The target is the co-chaperonin GroES, from Bacteria candidate phyla.

Target sequence: MFMNIKPLSNHLFIEAVELEKTTASGIVLPETAEKEKPIKGKVIATGPGKINEKGERLPMSVKVGDLVLFKKYGPDEIEIEGKKYLVGDEDDILAILD

Starting minibinder: STKRVRFRFRYIDPNGRVREGELTLRLLVRSLERFIEENARRRGISPEEYRRLLYAMMVSTVLEEYGGYLLEVEVIEEN

All structures and changes in binding described here are computational predictions, not experimental observations.

We begin with S31->L/A56->Q/E64->M, and predicted binding is much weaker than for the starting design, our reference. The binder's S31 hydrogen-bonds to the backbone of target E90 and I93, and its E64 forms a salt bridge with target K37. The replacements can do neither. M64 reaches target L19 and T23, and Q56 meets target I27, but these gains apparently fall short.

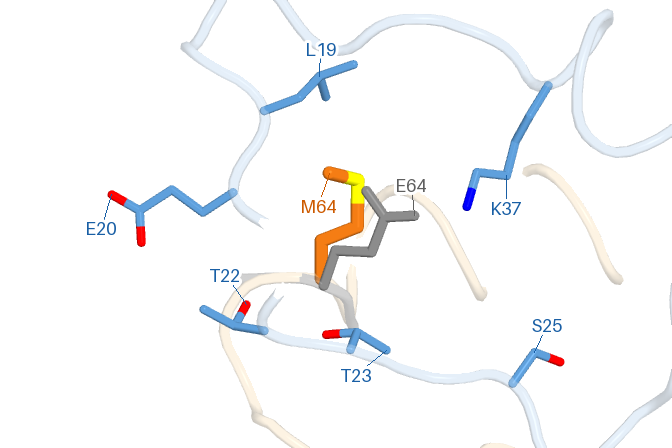
E64->M near target L19, T23 and K37, with the old side chain gray, the new one orange and target residues blue. The close-ups each come from a single predicted structure, whose polar contacts are dashed; the text goes by what most predictions agree on, which may be fewer bonds.

Next, R43->H/M58->I gives weaker predicted binding. Histidine trades a salt bridge with target E36 for a hydrogen bond, while isoleucine holds target L69 but no longer reaches L94. The backbone pairing of binder T24 with target D98 also disappears, so several losses could contribute.

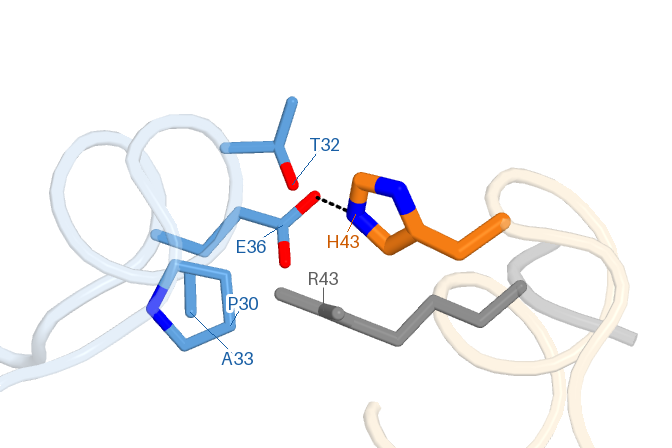
R43->H beside target T32 and E36.

With L32->V/R43->E/Y69->R, predicted binding is stronger, and this design becomes the reference. In the binder's first helix, V32 still rests on target L94, and position 43 leaves target E36 to hydrogen-bond with T32. Position 69 gives up target V28 and only grazes A24 and G26. Binder L53 and M57 gain contacts with target P30 and P38, respectively. No single mutation can take the credit.

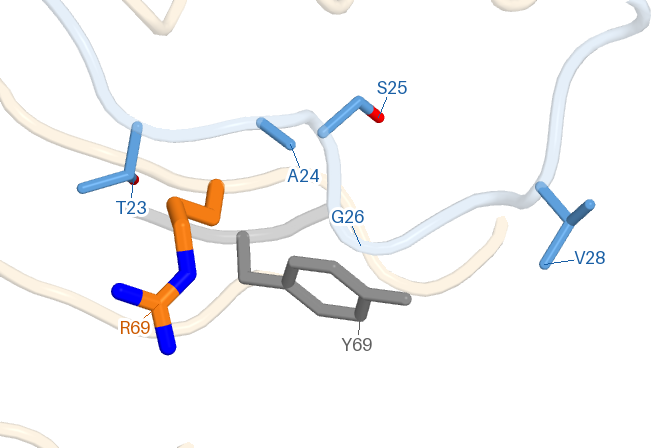
Y69->R near target A24, G26 and V28.

R34->M/F35->Y leaves predicted binding about the same, so the reference stays. Methionine drops the salt bridge to target D91, while tyrosine lies against target K71 and L94 as phenylalanine did. That salt bridge seems dispensable here.

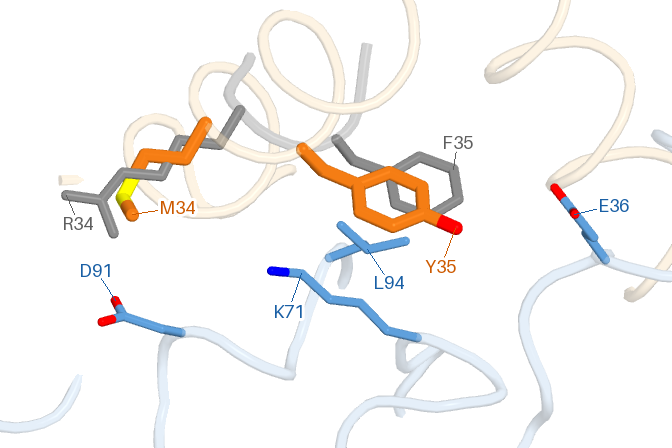
R34->M/F35->Y with target K71, D91 and L94.

Predicted binding weakens with R26->K/E65->L/R69->K. Binder position 26 pairs with target I96 through its backbone, which lysine preserves, and binder K69 touches target A24. The likelier cost is at position 65, where leucine lies against target K40 but cannot form glutamate's salt bridge.

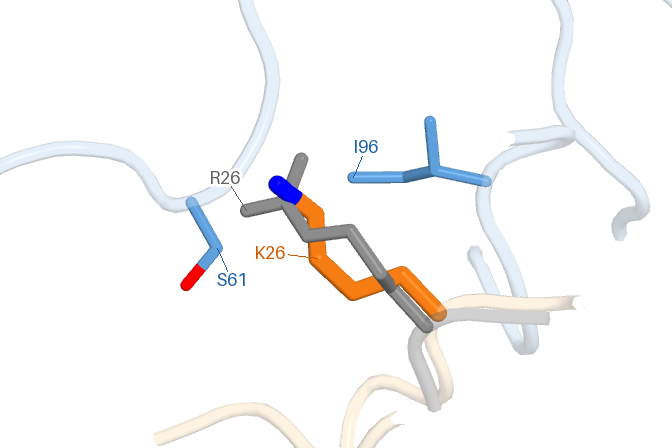
R26->K beside target S61 and I96.

In round six, E43->H/S60->K/T61->M makes little difference to predicted binding. H43 stays against target T32, and position 60 moves its hydrogen bond from target K37 to the I27 backbone. M61 loses threonine's bond to the backbone of target P38 but lies across K37, P38 and L69, so packing may compensate.

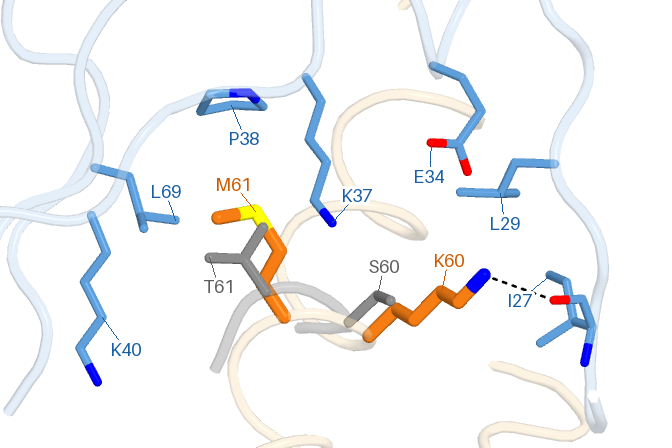
S60->K/T61->M among target I27, K37, P38 and L69.

For L25->Y/L54->Y/V62->Y, predicted binding is weaker. Y25 keeps leucine's partners and Y54 adds target E36 and L94, but Y62 loses target L69, and binder S60 loses its bond to target K37. The aromatic rings may be too bulky for a surface that accommodates leucine and valine.

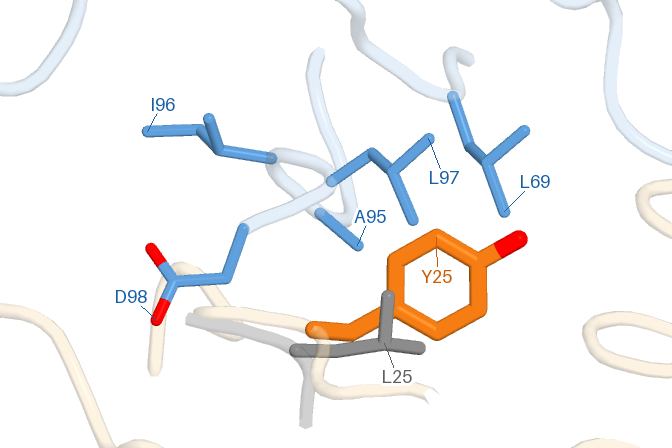
L25->Y against target L69, A95 and L97.

L53->F/M58->W/V73->I makes predicted binding far weaker. F53 keeps target P30, and I73 loses only a glancing contact with target I27. Tryptophan touches more than methionine did, adding target P38 and L94, yet nearby binder S60 and T61 lose their hydrogen bonds. Plausibly, the large ring keeps the second helix from seating properly.

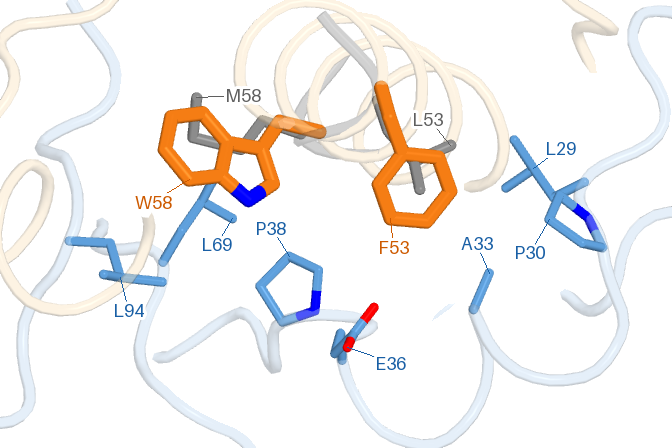
L53->F/M58->W with target P30, P38, L69 and L94.

Now take S31->Y/T61->N: predicted binding is much weaker. In the reference, both small hydroxyl residues bond to the target's backbone, S31 at E90, D91 and I93, and T61 at P38. The variant cannot be placed reliably on the target, so we have no new contacts to interpret.

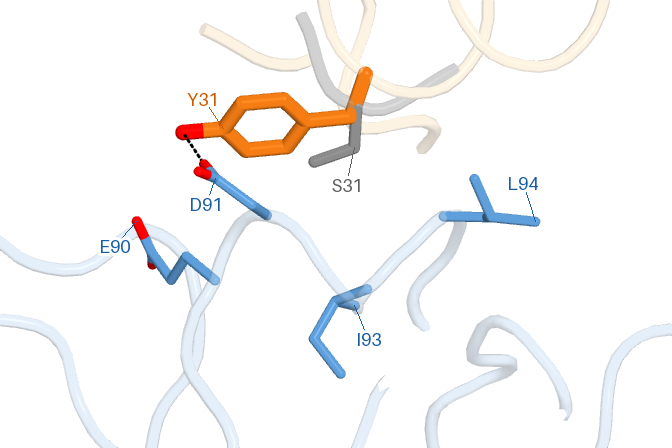
S31->Y with target E90, D91 and I93.

Predicted binding holds roughly steady with L53->I/M57->N. Isoleucine only skims target P30, where leucine sat firmly. Asparagine loses methionine's contact with target P38, but keeps K37 and hydrogen-bonds to the A33 backbone, which may balance the exchange.

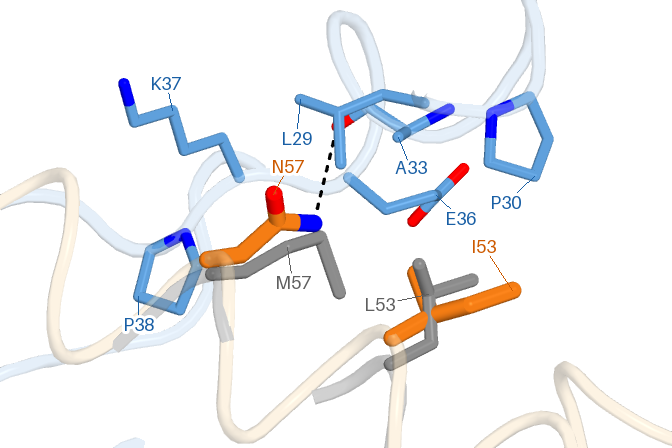
L53->I/M57->N near target P30, A33 and K37.

Round eleven, V32->I/M57->K/T61->Y, gives far weaker predicted binding. I32 keeps target L94, but K57 abandons target A33, K37 and P38 for a salt bridge with E36, and Y61 loses the bond to target P38. The whole binder shifts, its L25 leaving target A95 and L97. New salt bridges apparently cannot repay a disturbed fit.

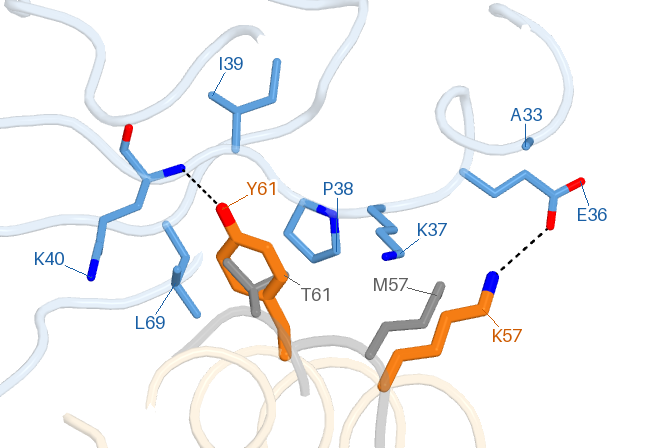
M57->K/T61->Y with target E36, P38, K40 and L69.

After F35->H/R69->I, predicted binding is weaker. Histidine retains target K71 and L94, and isoleucine settles against target G26, which arginine only brushed. Binder L54 loses target P38, but that also happens in neutral rounds, so the contacts do not explain this result.

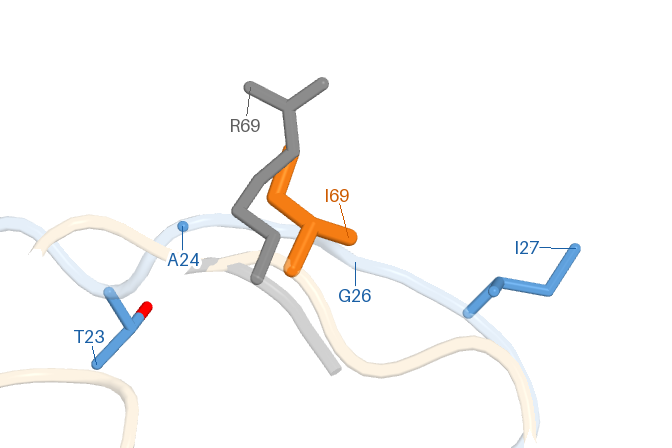
R69->I beside target A24 and G26.

R30->N/F35->V/E64->D leaves predicted binding essentially unchanged. Position 30 gives up only a marginal contact with target D91, valine still reaches target K71 and L94, and aspartate preserves the salt bridge to target K37. At binder position 64, charge seems to matter more than length.

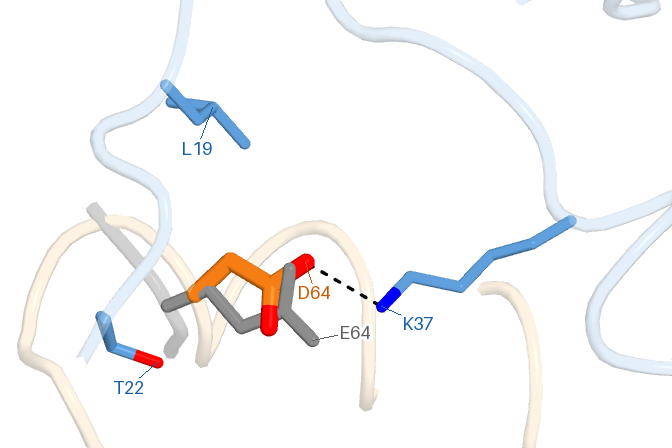
E64->D near target L19, T22 and K37.

With R26->I/M57->F, we see about the same predicted binding. The backbone pairing with target I96 survives another side chain at binder position 26. Phenylalanine keeps methionine's partners and adds target L29, perhaps offset by binder L53 and L54 losing target P30 and P38.

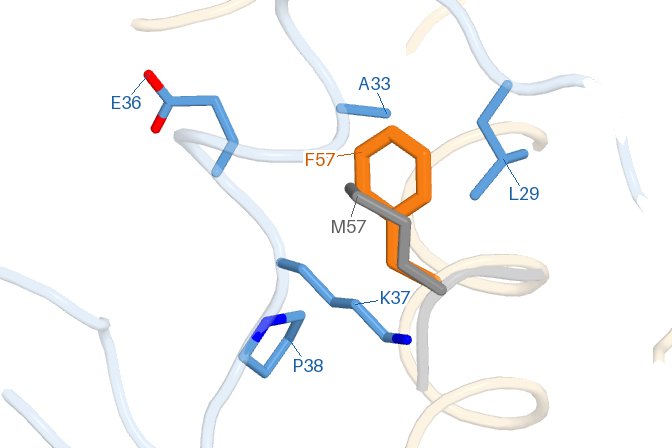
M57->F among target L29, A33, K37 and P38.

Predicted binding is much weaker for L25->I/E65->K/R69->Y. Isoleucine keeps target L97 but loses L69 and A95, suggesting that leucine's shape matters. K65 removes the salt bridge to target K40 and carries the same charge as that former partner. The restored Y69 makes only faint contact with target I27 and V28.

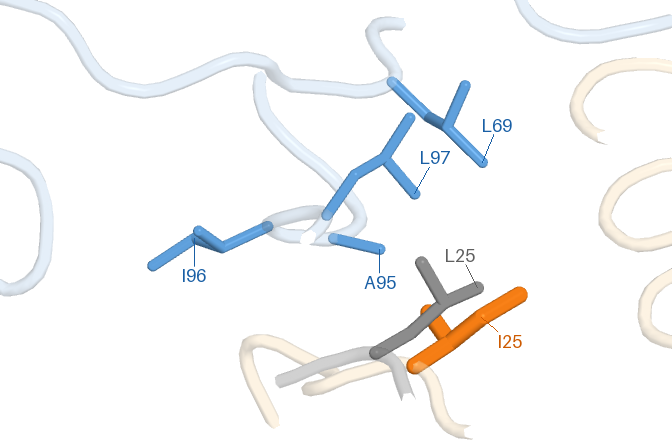
L25->I with target L69, A95 and L97.

S31->Q/R42->Q/L71->Q has no appreciable effect on predicted binding. Q42 loses a salt bridge to target E36, and Q71 loses light contact with target G26 and I27. Q31 still hydrogen-bonds to the backbone of target E90, which may be why this variant fares better than those with leucine or tyrosine there.

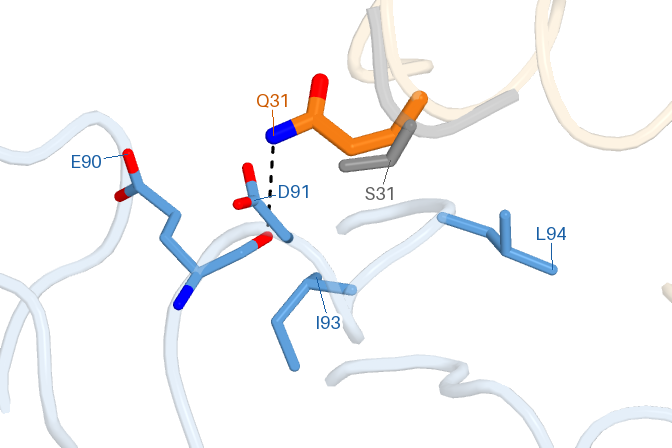
S31->Q beside target E90, D91 and I93.

When we make L54->K/M57->L, predicted binding becomes far weaker. Lysine exchanges nonpolar contact with target P38 for a bond to the E36 backbone, and leucine hardly reaches the surface that methionine covered. Binder S60 and T61 lose their hydrogen bonds too, again suggesting a poorly seated second helix.

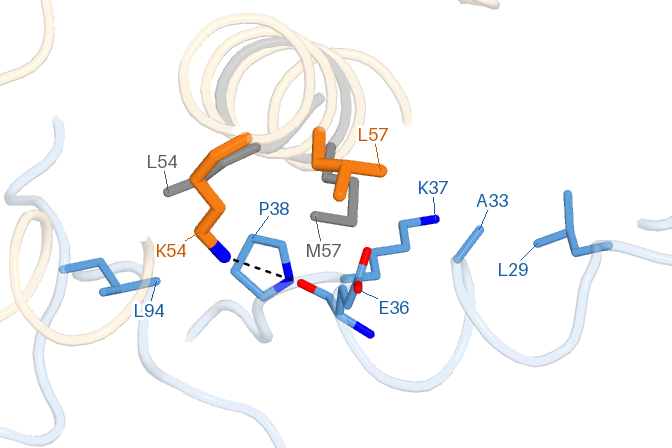
L54->K/M57->L near target E36, K37 and P38.

E65->T/Y66->E gives stronger predicted binding and becomes the reference. Threonine replaces the salt bridge to target K40 with a hydrogen bond and nestles against both K40 and V17, a mixed polar and nonpolar site that may suit its hydroxyl and methyl groups. E66 lightly touches target E20 and K40, where tyrosine had no lasting contact, and binder T24 regains its backbone pairing with target D98. Either mutation, or both, could be responsible.

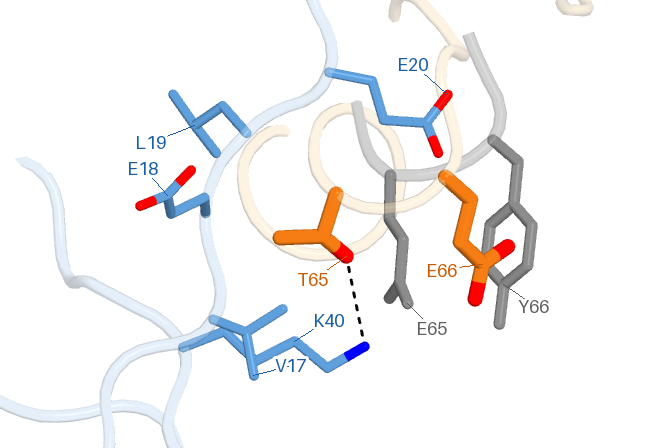
E65->T/Y66->E with target V17, E20 and K40.

The best design overall therefore carries L32->V/R43->E/E65->T/Y66->E/Y69->R, and its predicted binding is stronger than that of the start.

Final sequence: STKRVRFRFRYIDPNGRVREGELTLRLLVRSVERFIEENARREGISPEEYRRLLYAMMVSTVLETEGGRLLEVEVIEEN

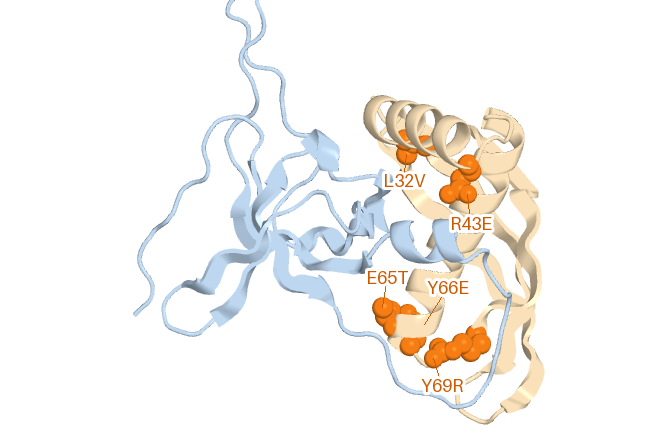
The whole final complex, with the target pale blue, the binder pale orange and side chains that differ from the start as orange spheres.

So what does this target want? The predictions favor a binder strand, here T24, R26 and L28, whose backbone pairs with target D98, I96 and L94. Beside it, they favor moderately sized nonpolar side chains: binder L25, M58 and V62 around target L69, and binder L54 on target P38. They also favor hydrogen bonds to the target's backbone from S31 and T61, although glutamine at 31 and methionine at 61 are tolerated.

Further along the binder, the preferred pattern is an acid at 64 facing target K37, a hydrogen-bond acceptor such as threonine at 65 facing target K40, and arginine at 69 by the target loop around A24. Binder positions 26, 30, 34 and 42 look more forgiving.

Because the mutations come in groups, each preference is an inference. With that caution, the predictions argue against aromatic bulk at binder positions 31, 58 and 61, lysine at 54, 57 and 65, and isoleucine at 25 and 58. Extra contacts seem to be worth little when they unseat the hydrogen bonds around them.